# Fitting a minibinder to a bacterial sensory transduction regulator

A tyrosine reaches out from a strand of the target to lie beside a helix, where it joins a patch of hydrophobic side chains bordered by charged ones. This site belongs to a sensory transduction regulator from *Desulfatibacillum alkenivorans* DSM 16219.

The target sequence, possibly a single domain: MKTENLVLAVKLWLRQNGYRLAEDRVEEHDHLLRAHQEYGGKPFELKIIINSTATSLQMKYLGALDITPRTLEIINTINTYNGYDKVFFDEESRTLTGMTRFPSGSIFKNEIIDLVGKMLLIIKEIRSVA

The starting 81-residue minibinder: SLSPELRLLWRFILAARRARETGDTSEARRVLAGFPASNFSNPDDRESYARIRASLQGGADIRTVHEAAAELQIKILQREL

All structures and outcomes here come from computational prediction, not measurement. Each candidate makes substitutions in the working design, the best sequence so far, and is compared with it. The starting binder meets the target mainly through helices 1 and 4.

## 1. Q73K and I74W

On binder helix 4, Gln73 grazes target Gly117, while Ile74 nestles among target Tyr39, Ile113, Val116 and Leu120. For binding, this pair is predicted to be severely detrimental. No reliable complex emerges. Tryptophan may be too bulky for the patch, though the lysine could also contribute.

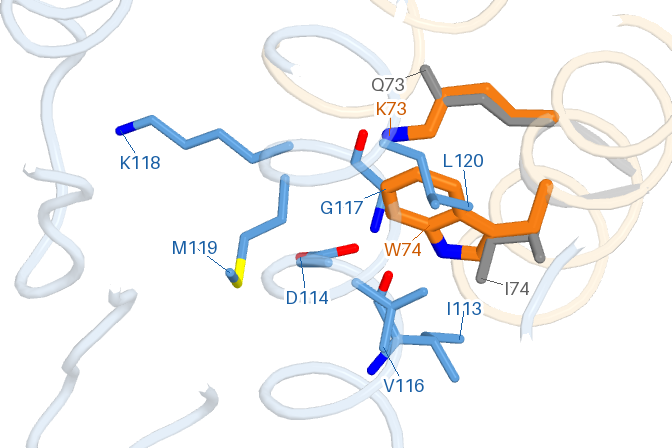
I74W and Q73K overlaid on the earlier pose near target Ile113, Gly117 and Leu120, with old side chains gray, new ones orange and target residues blue. These views use one predicted model apiece and draw its polar contacts as dashes; the text follows the consensus of the predictions, so the two can differ.

## 2. A70K and Q73N

Binder Ala70 rests against target Ile113, a helical turn from binder Gln73. After these substitutions, the binder is expected to show a large loss in affinity. Its placement becomes uncertain, perhaps because a long, charged lysine cannot fit where a methyl group sat.

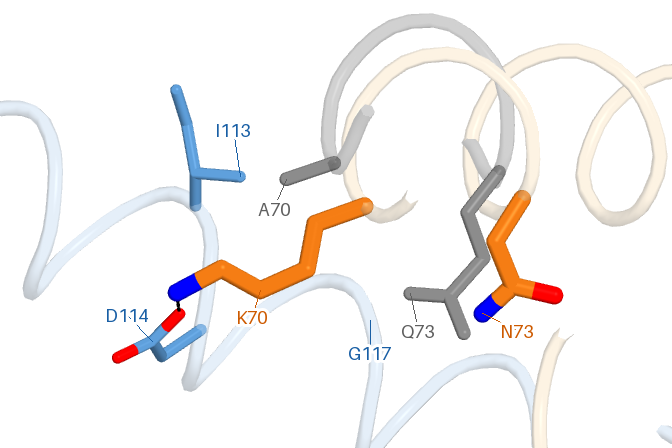
A70K and Q73N beside target Ile113, Asp114 and Gly117.

## 3. R63A and Q73L

Earlier in helix 4, binder Arg63 leans on target Ile107, while Gln73 has only its glancing contact. Predicted affinity after R63A and Q73L stands above that of the working design, and both are carried forward. Ala63 hardly reaches the target, but Leu73 now meets target Leu121. That hydrophobic contact is a plausible cause, although neither substitution is tested alone.

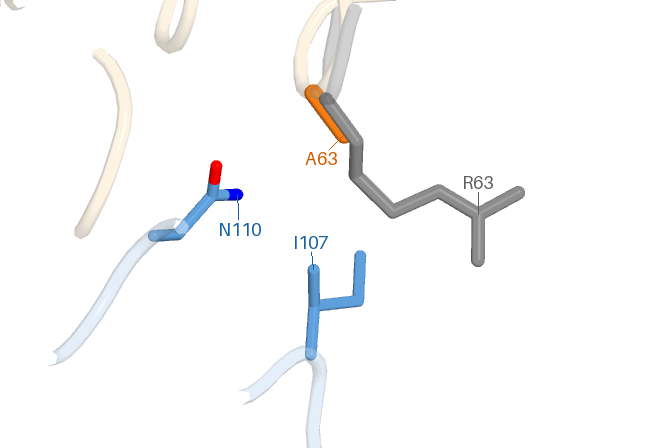
R63A beside target Ile107 and Asn110.

## 4. S48T

Ser48, on binder helix 3, makes no lasting contact with the target. Modelled engagement persists essentially unchanged with S48T, which is not kept. Threonine likewise stays out of the interface.

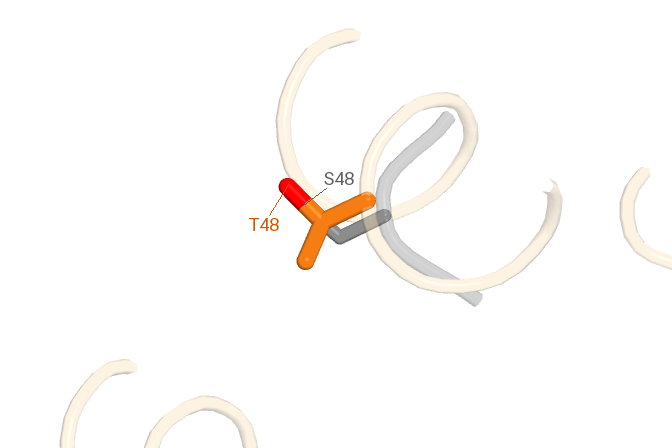
S48T, with no target residue near enough to draw.

## 5. L2A and R17T

Leu2, in the binder's opening loop, touches target Leu121 and Glu125. Arg17, on helix 1, lies against target Tyr84 and forms salt bridges with Glu111 and Asp114. This candidate is predicted to bind far more loosely. Ala2 keeps only a backbone hydrogen bond, Thr17 merely brushes Asp114, and binder Leu73 leaves Leu121. The lost charge pairing probably accounts for part of the drop.

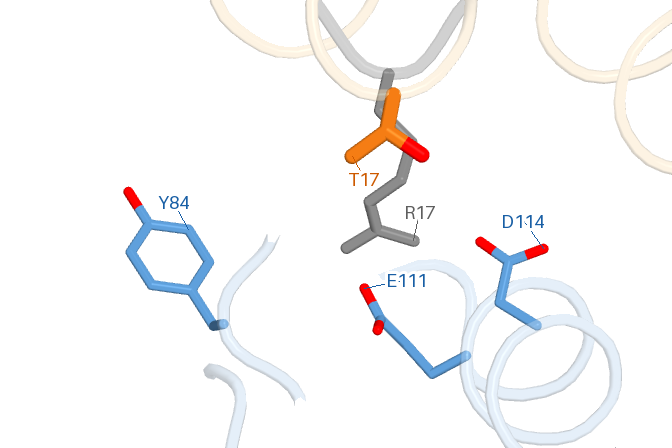
R17T beside target Tyr84, Glu111 and Asp114.

## 6. S1M and L14E

Binder Ser1 makes a backbone hydrogen bond to target Glu125, and Leu14 on helix 1 contacts target Tyr81 and Asn82. The computed effect on binding is detrimental. Met1 preserves the hydrogen bond, while Glu14 retains only Tyr81. Partly burying a charge where leucine sat may be the cost.

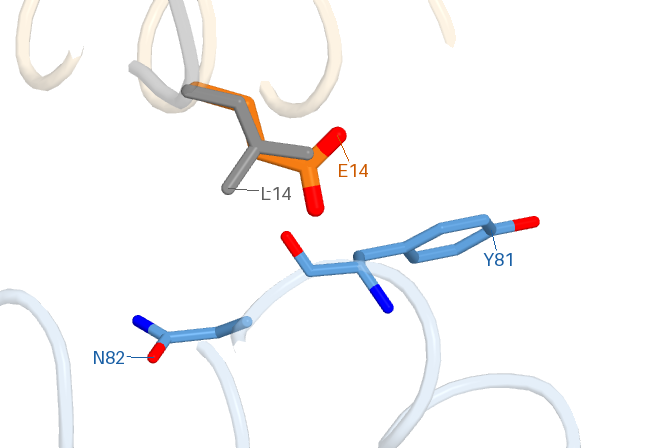
L14E beside target Tyr81 and Asn82.

## 7. I13R and H66F

Ile13 on binder helix 1 skims target Asp114, which also hydrogen-bonds to His66 on helix 4. With both replaced, the binder is expected to roughly match the working design in affinity, and neither change is kept. Arg13 forms salt bridges with target Asp85 and Asp114, while Phe66 stays in contact but gives up the hydrogen bond. Gains and losses may cancel.

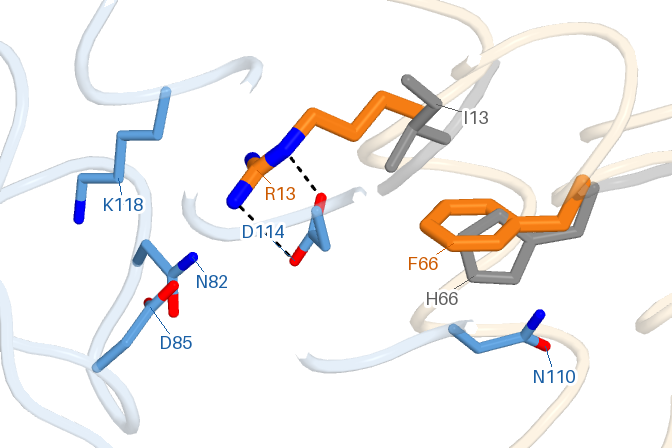
I13R and H66F near target Asp85, Asn110 and Asp114.

## 8. E67D and Q78V

On binder helix 4, Glu67 lightly touches target Lys109, Asn110 and Ile113. Gln78 rests on target Tyr39 and hydrogen-bonds to the backbone of Gly40. Predicted affinity falls far below that of the working design. Asp67 gains a hydrogen bond to Asn110, but Val78 cannot supply the one to Gly40. That loss, along with two residues less suited to a helix, could explain the result.

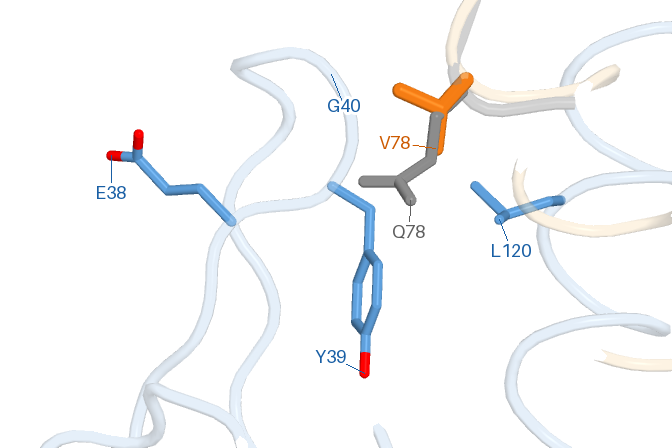
Q78V beside target Tyr39, Gly40 and Leu120.

## 9. A70L

Binder Ala70 presents its methyl group to target Ile113. With leucine there, modelled engagement wanes. Leu70 reaches both Ile113 and Asp114, but binder His66 loses its hydrogen bond to Asp114, and binder Leu6 parts from target Lys124. The added bulk seems to disturb the fit elsewhere.

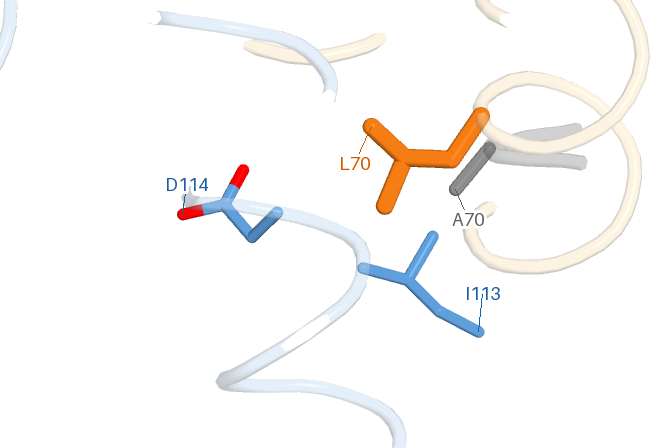
A70L beside target Ile113 and Asp114.

## 10. H66Q and Q78E

Binder His66 and Gln78 hydrogen-bond to target Asp114 and Gly40, respectively, from opposite ends of helix 4. This candidate is predicted to bind more tightly and becomes the working design. Both hydrogen bonds survive, and Glu78 sits against Gly40 as well as Tyr39. Binder Ala63 adds a backbone hydrogen bond to target Asn110, and binder Leu81 meets target Leu120. The helix may seat better, though the credit cannot be divided.

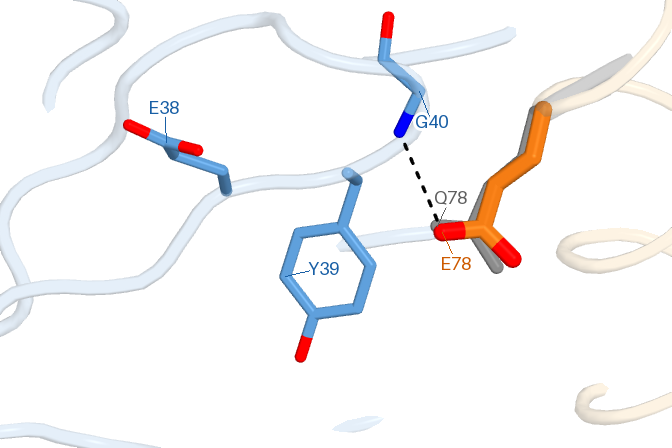
Q78E beside target Glu38, Tyr39 and Gly40.

## 11. A70G

Binder Ala70 still contacts target Ile113. For predicted binding, A70G is beneficial, and it is carried forward. Gly70 scarcely touches Ile113, so contacts alone do not explain the gain. Glycine usually destabilizes a helix, but removing the methyl group may relieve crowding here, consistent with the leucine and lysine candidates.

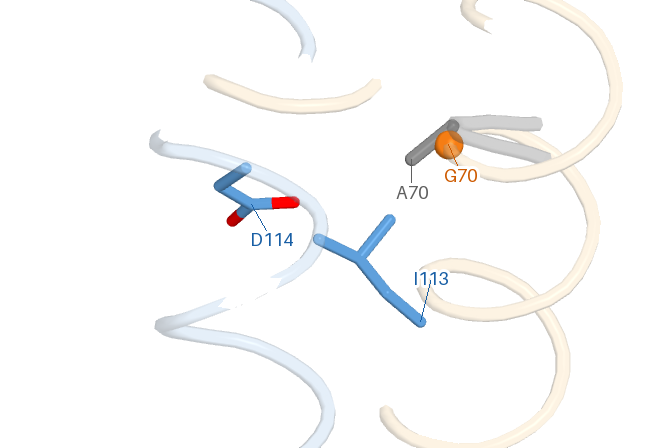
A70G beside target Ile113 and Asp114.

## 12. R17F

Binder Arg17 lies on target Tyr84 and pairs with Glu111 and Asp114. After R17F, the binder is expected to suffer a large loss in affinity. Phe17 sits against Asp114 but cannot balance its charge. As a lone substitution, this is the clearest evidence that arginine matters here, probably through its salt bridges.

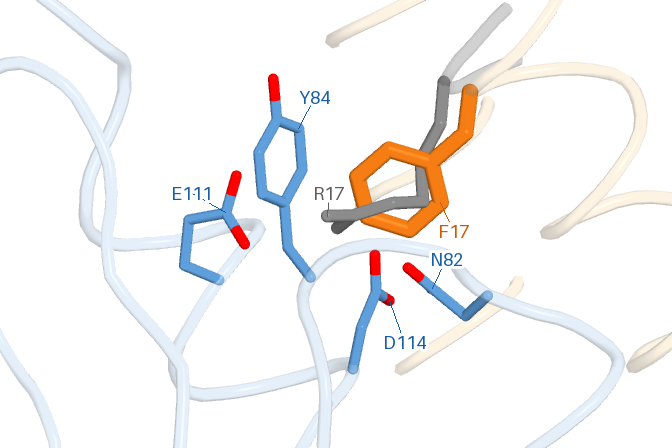
R17F beside target Tyr84, Glu111 and Asp114.

## 13. R17T and L77R

Binder Arg17 holds those same salt bridges, while Leu77 on helix 4 contacts target Leu120, Leu121 and Lys124. Computed affinity stands far below that of the working design, with no dependable binding arrangement. Besides losing Arg17, the binder probably pays for placing a positive charge among leucines and beside a lysine.

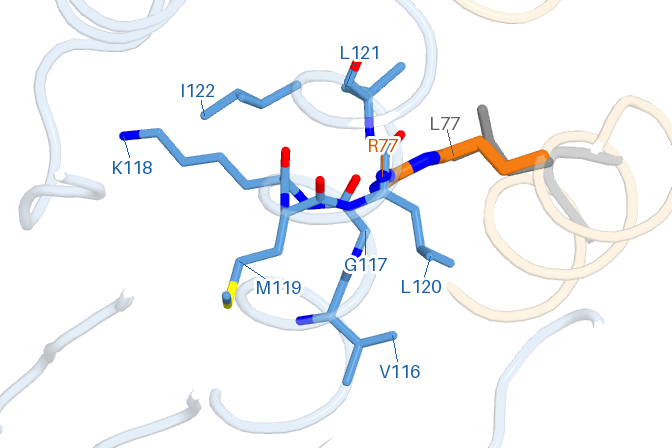
L77R overlaid on the earlier pose near target Gly117, Leu120 and Leu121.

## 14. L6F and I74E

Leu6 on binder helix 1 touches target Lys124, and binder Ile74 occupies the hydrophobic patch beside target Tyr39. Predicted engagement weakens sharply. The complex is too uncertain to read contacts from, but burying glutamate in that patch is a likely penalty. The phenylalanine's share is unknown.

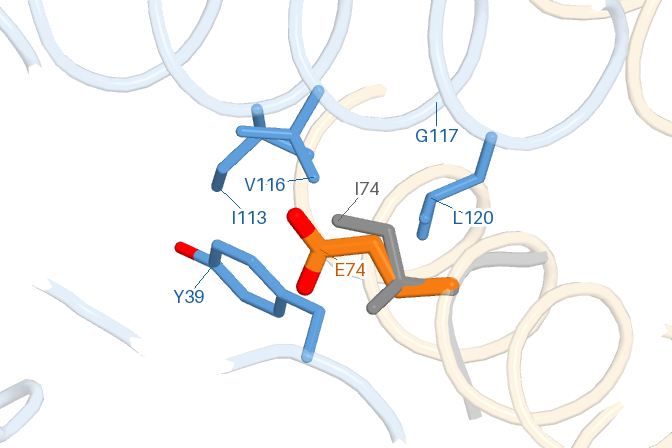
I74E overlaid on the earlier pose near target Tyr39, Ile113, Val116 and Leu120.

## 15. W10F and R17K

On binder helix 1, Trp10 spans target Tyr84, Lys118 and Leu121, while Arg17 pairs with target Glu111 and Asp114. This candidate is predicted to bind more loosely. Phe10 keeps only Leu121, and Lys17 pairs with target Asp85 instead. Both changes are conservative, yet the smaller ring and the lysine appear unable to reproduce the original contacts.

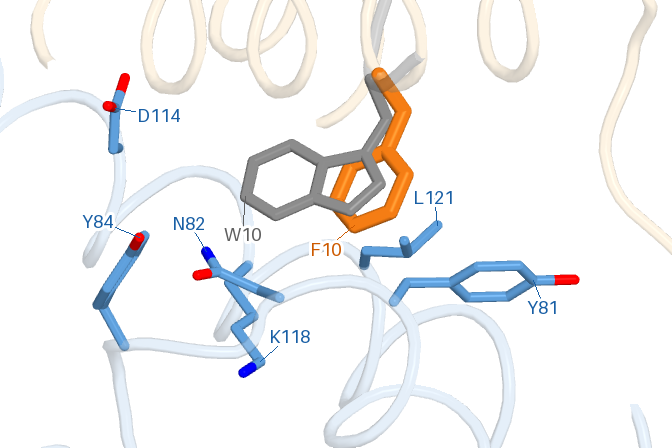
W10F beside target Tyr84, Lys118 and Leu121.

## 16. I74R and L77W

Binder Ile74 and Leu77 together cover the hydrophobic surface around target Leu120. The modelled effect of replacing them is strongly detrimental to binding. No trustworthy placement is found, plausibly because charge and bulk intrude on a closely fitted surface.

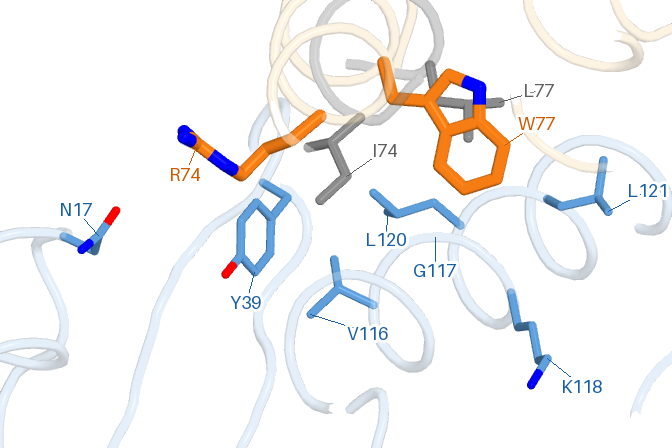
I74R and L77W near target Tyr39, Val116, Leu120 and Leu121.

## 17. Q66F and E78P

Binder Gln66 hydrogen-bonds to target Asp114, and binder Glu78 to the backbone of target Gly40. After these substitutions, a large loss in affinity is expected. Both bonds disappear, as does binder Arg17's salt bridge to target Glu111. Since Phe66 appeared in a neutral candidate earlier, helix-distorting proline is the likelier culprit.

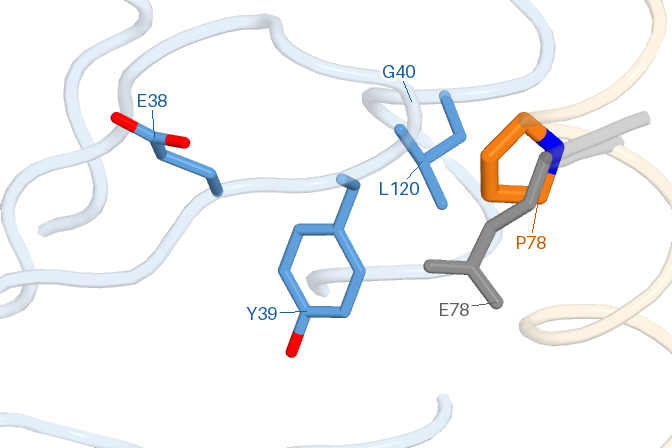
E78P beside target Tyr39, Gly40 and Leu120.

## 18. N39G and E71Y

Binder Asn39 sits in a loop without stable target contacts, and Glu71 on helix 4 grazes target Ile113. Predicted affinity stands about level with that of the working design, so neither substitution is kept. Gly39 stays clear of the target, while Tyr71 rests on Ile113 and hydrogen-bonds to target Asn17. Why these added contacts bring no clear gain is not evident.

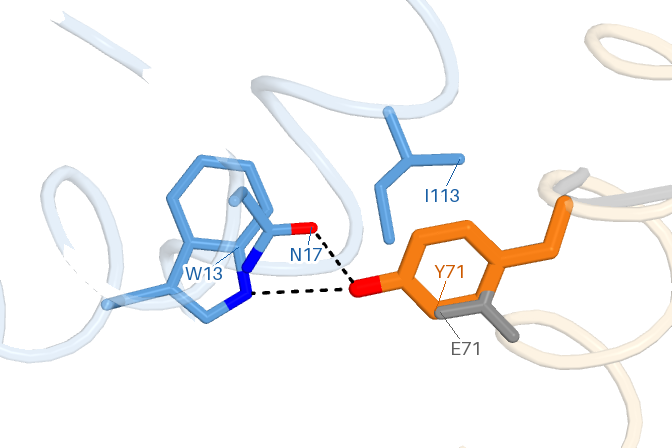
E71Y beside target Trp13, Asn17 and Ile113.

## What this target wants from a binder

The best design carries R63A, H66Q, A70G, Q73L and Q78E. It forms a confidently modelled complex and is predicted to bind far better than the starting sequence.

The final sequence: SLSPELRLLWRFILAARRARETGDTSEARRVLAGFPASNFSNPDDRESYARIRASLQGGADIATVQEAAGELLIKILEREL

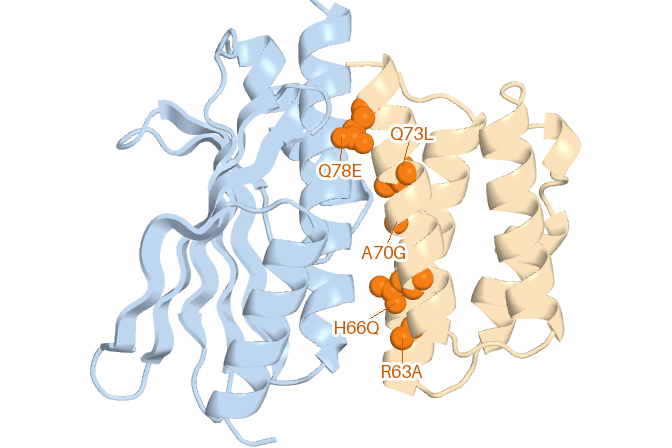
The final complex, with the target pale blue, the binder pale orange and side chains that differ from the start as orange spheres.

The predictions favor medium-sized hydrophobic side chains on binder helix 4, with Leu73, Ile74 and Leu77 covering the target surface from Tyr39 to Leu121. Polar residues flank them: Gln66 hydrogen-bonds to target Asp114, and Glu78 to the backbone of target Gly40. Binder position 70 does best with glycine among the residues tried, and alanine suffices at 63.

On binder helix 1, the predictions favor arginine at 17, facing target Glu111 and Asp114. Paired substitutions suggest, less firmly, keeping the broad ring of Trp10 and a hydrophobic Leu14.

They argue against charged or large aromatic residues at binder positions 74 and 77, and against valine or proline at 78, though each was tried alongside another substitution. The most direct warnings are against adding bulk at 70 and giving up the arginine at 17.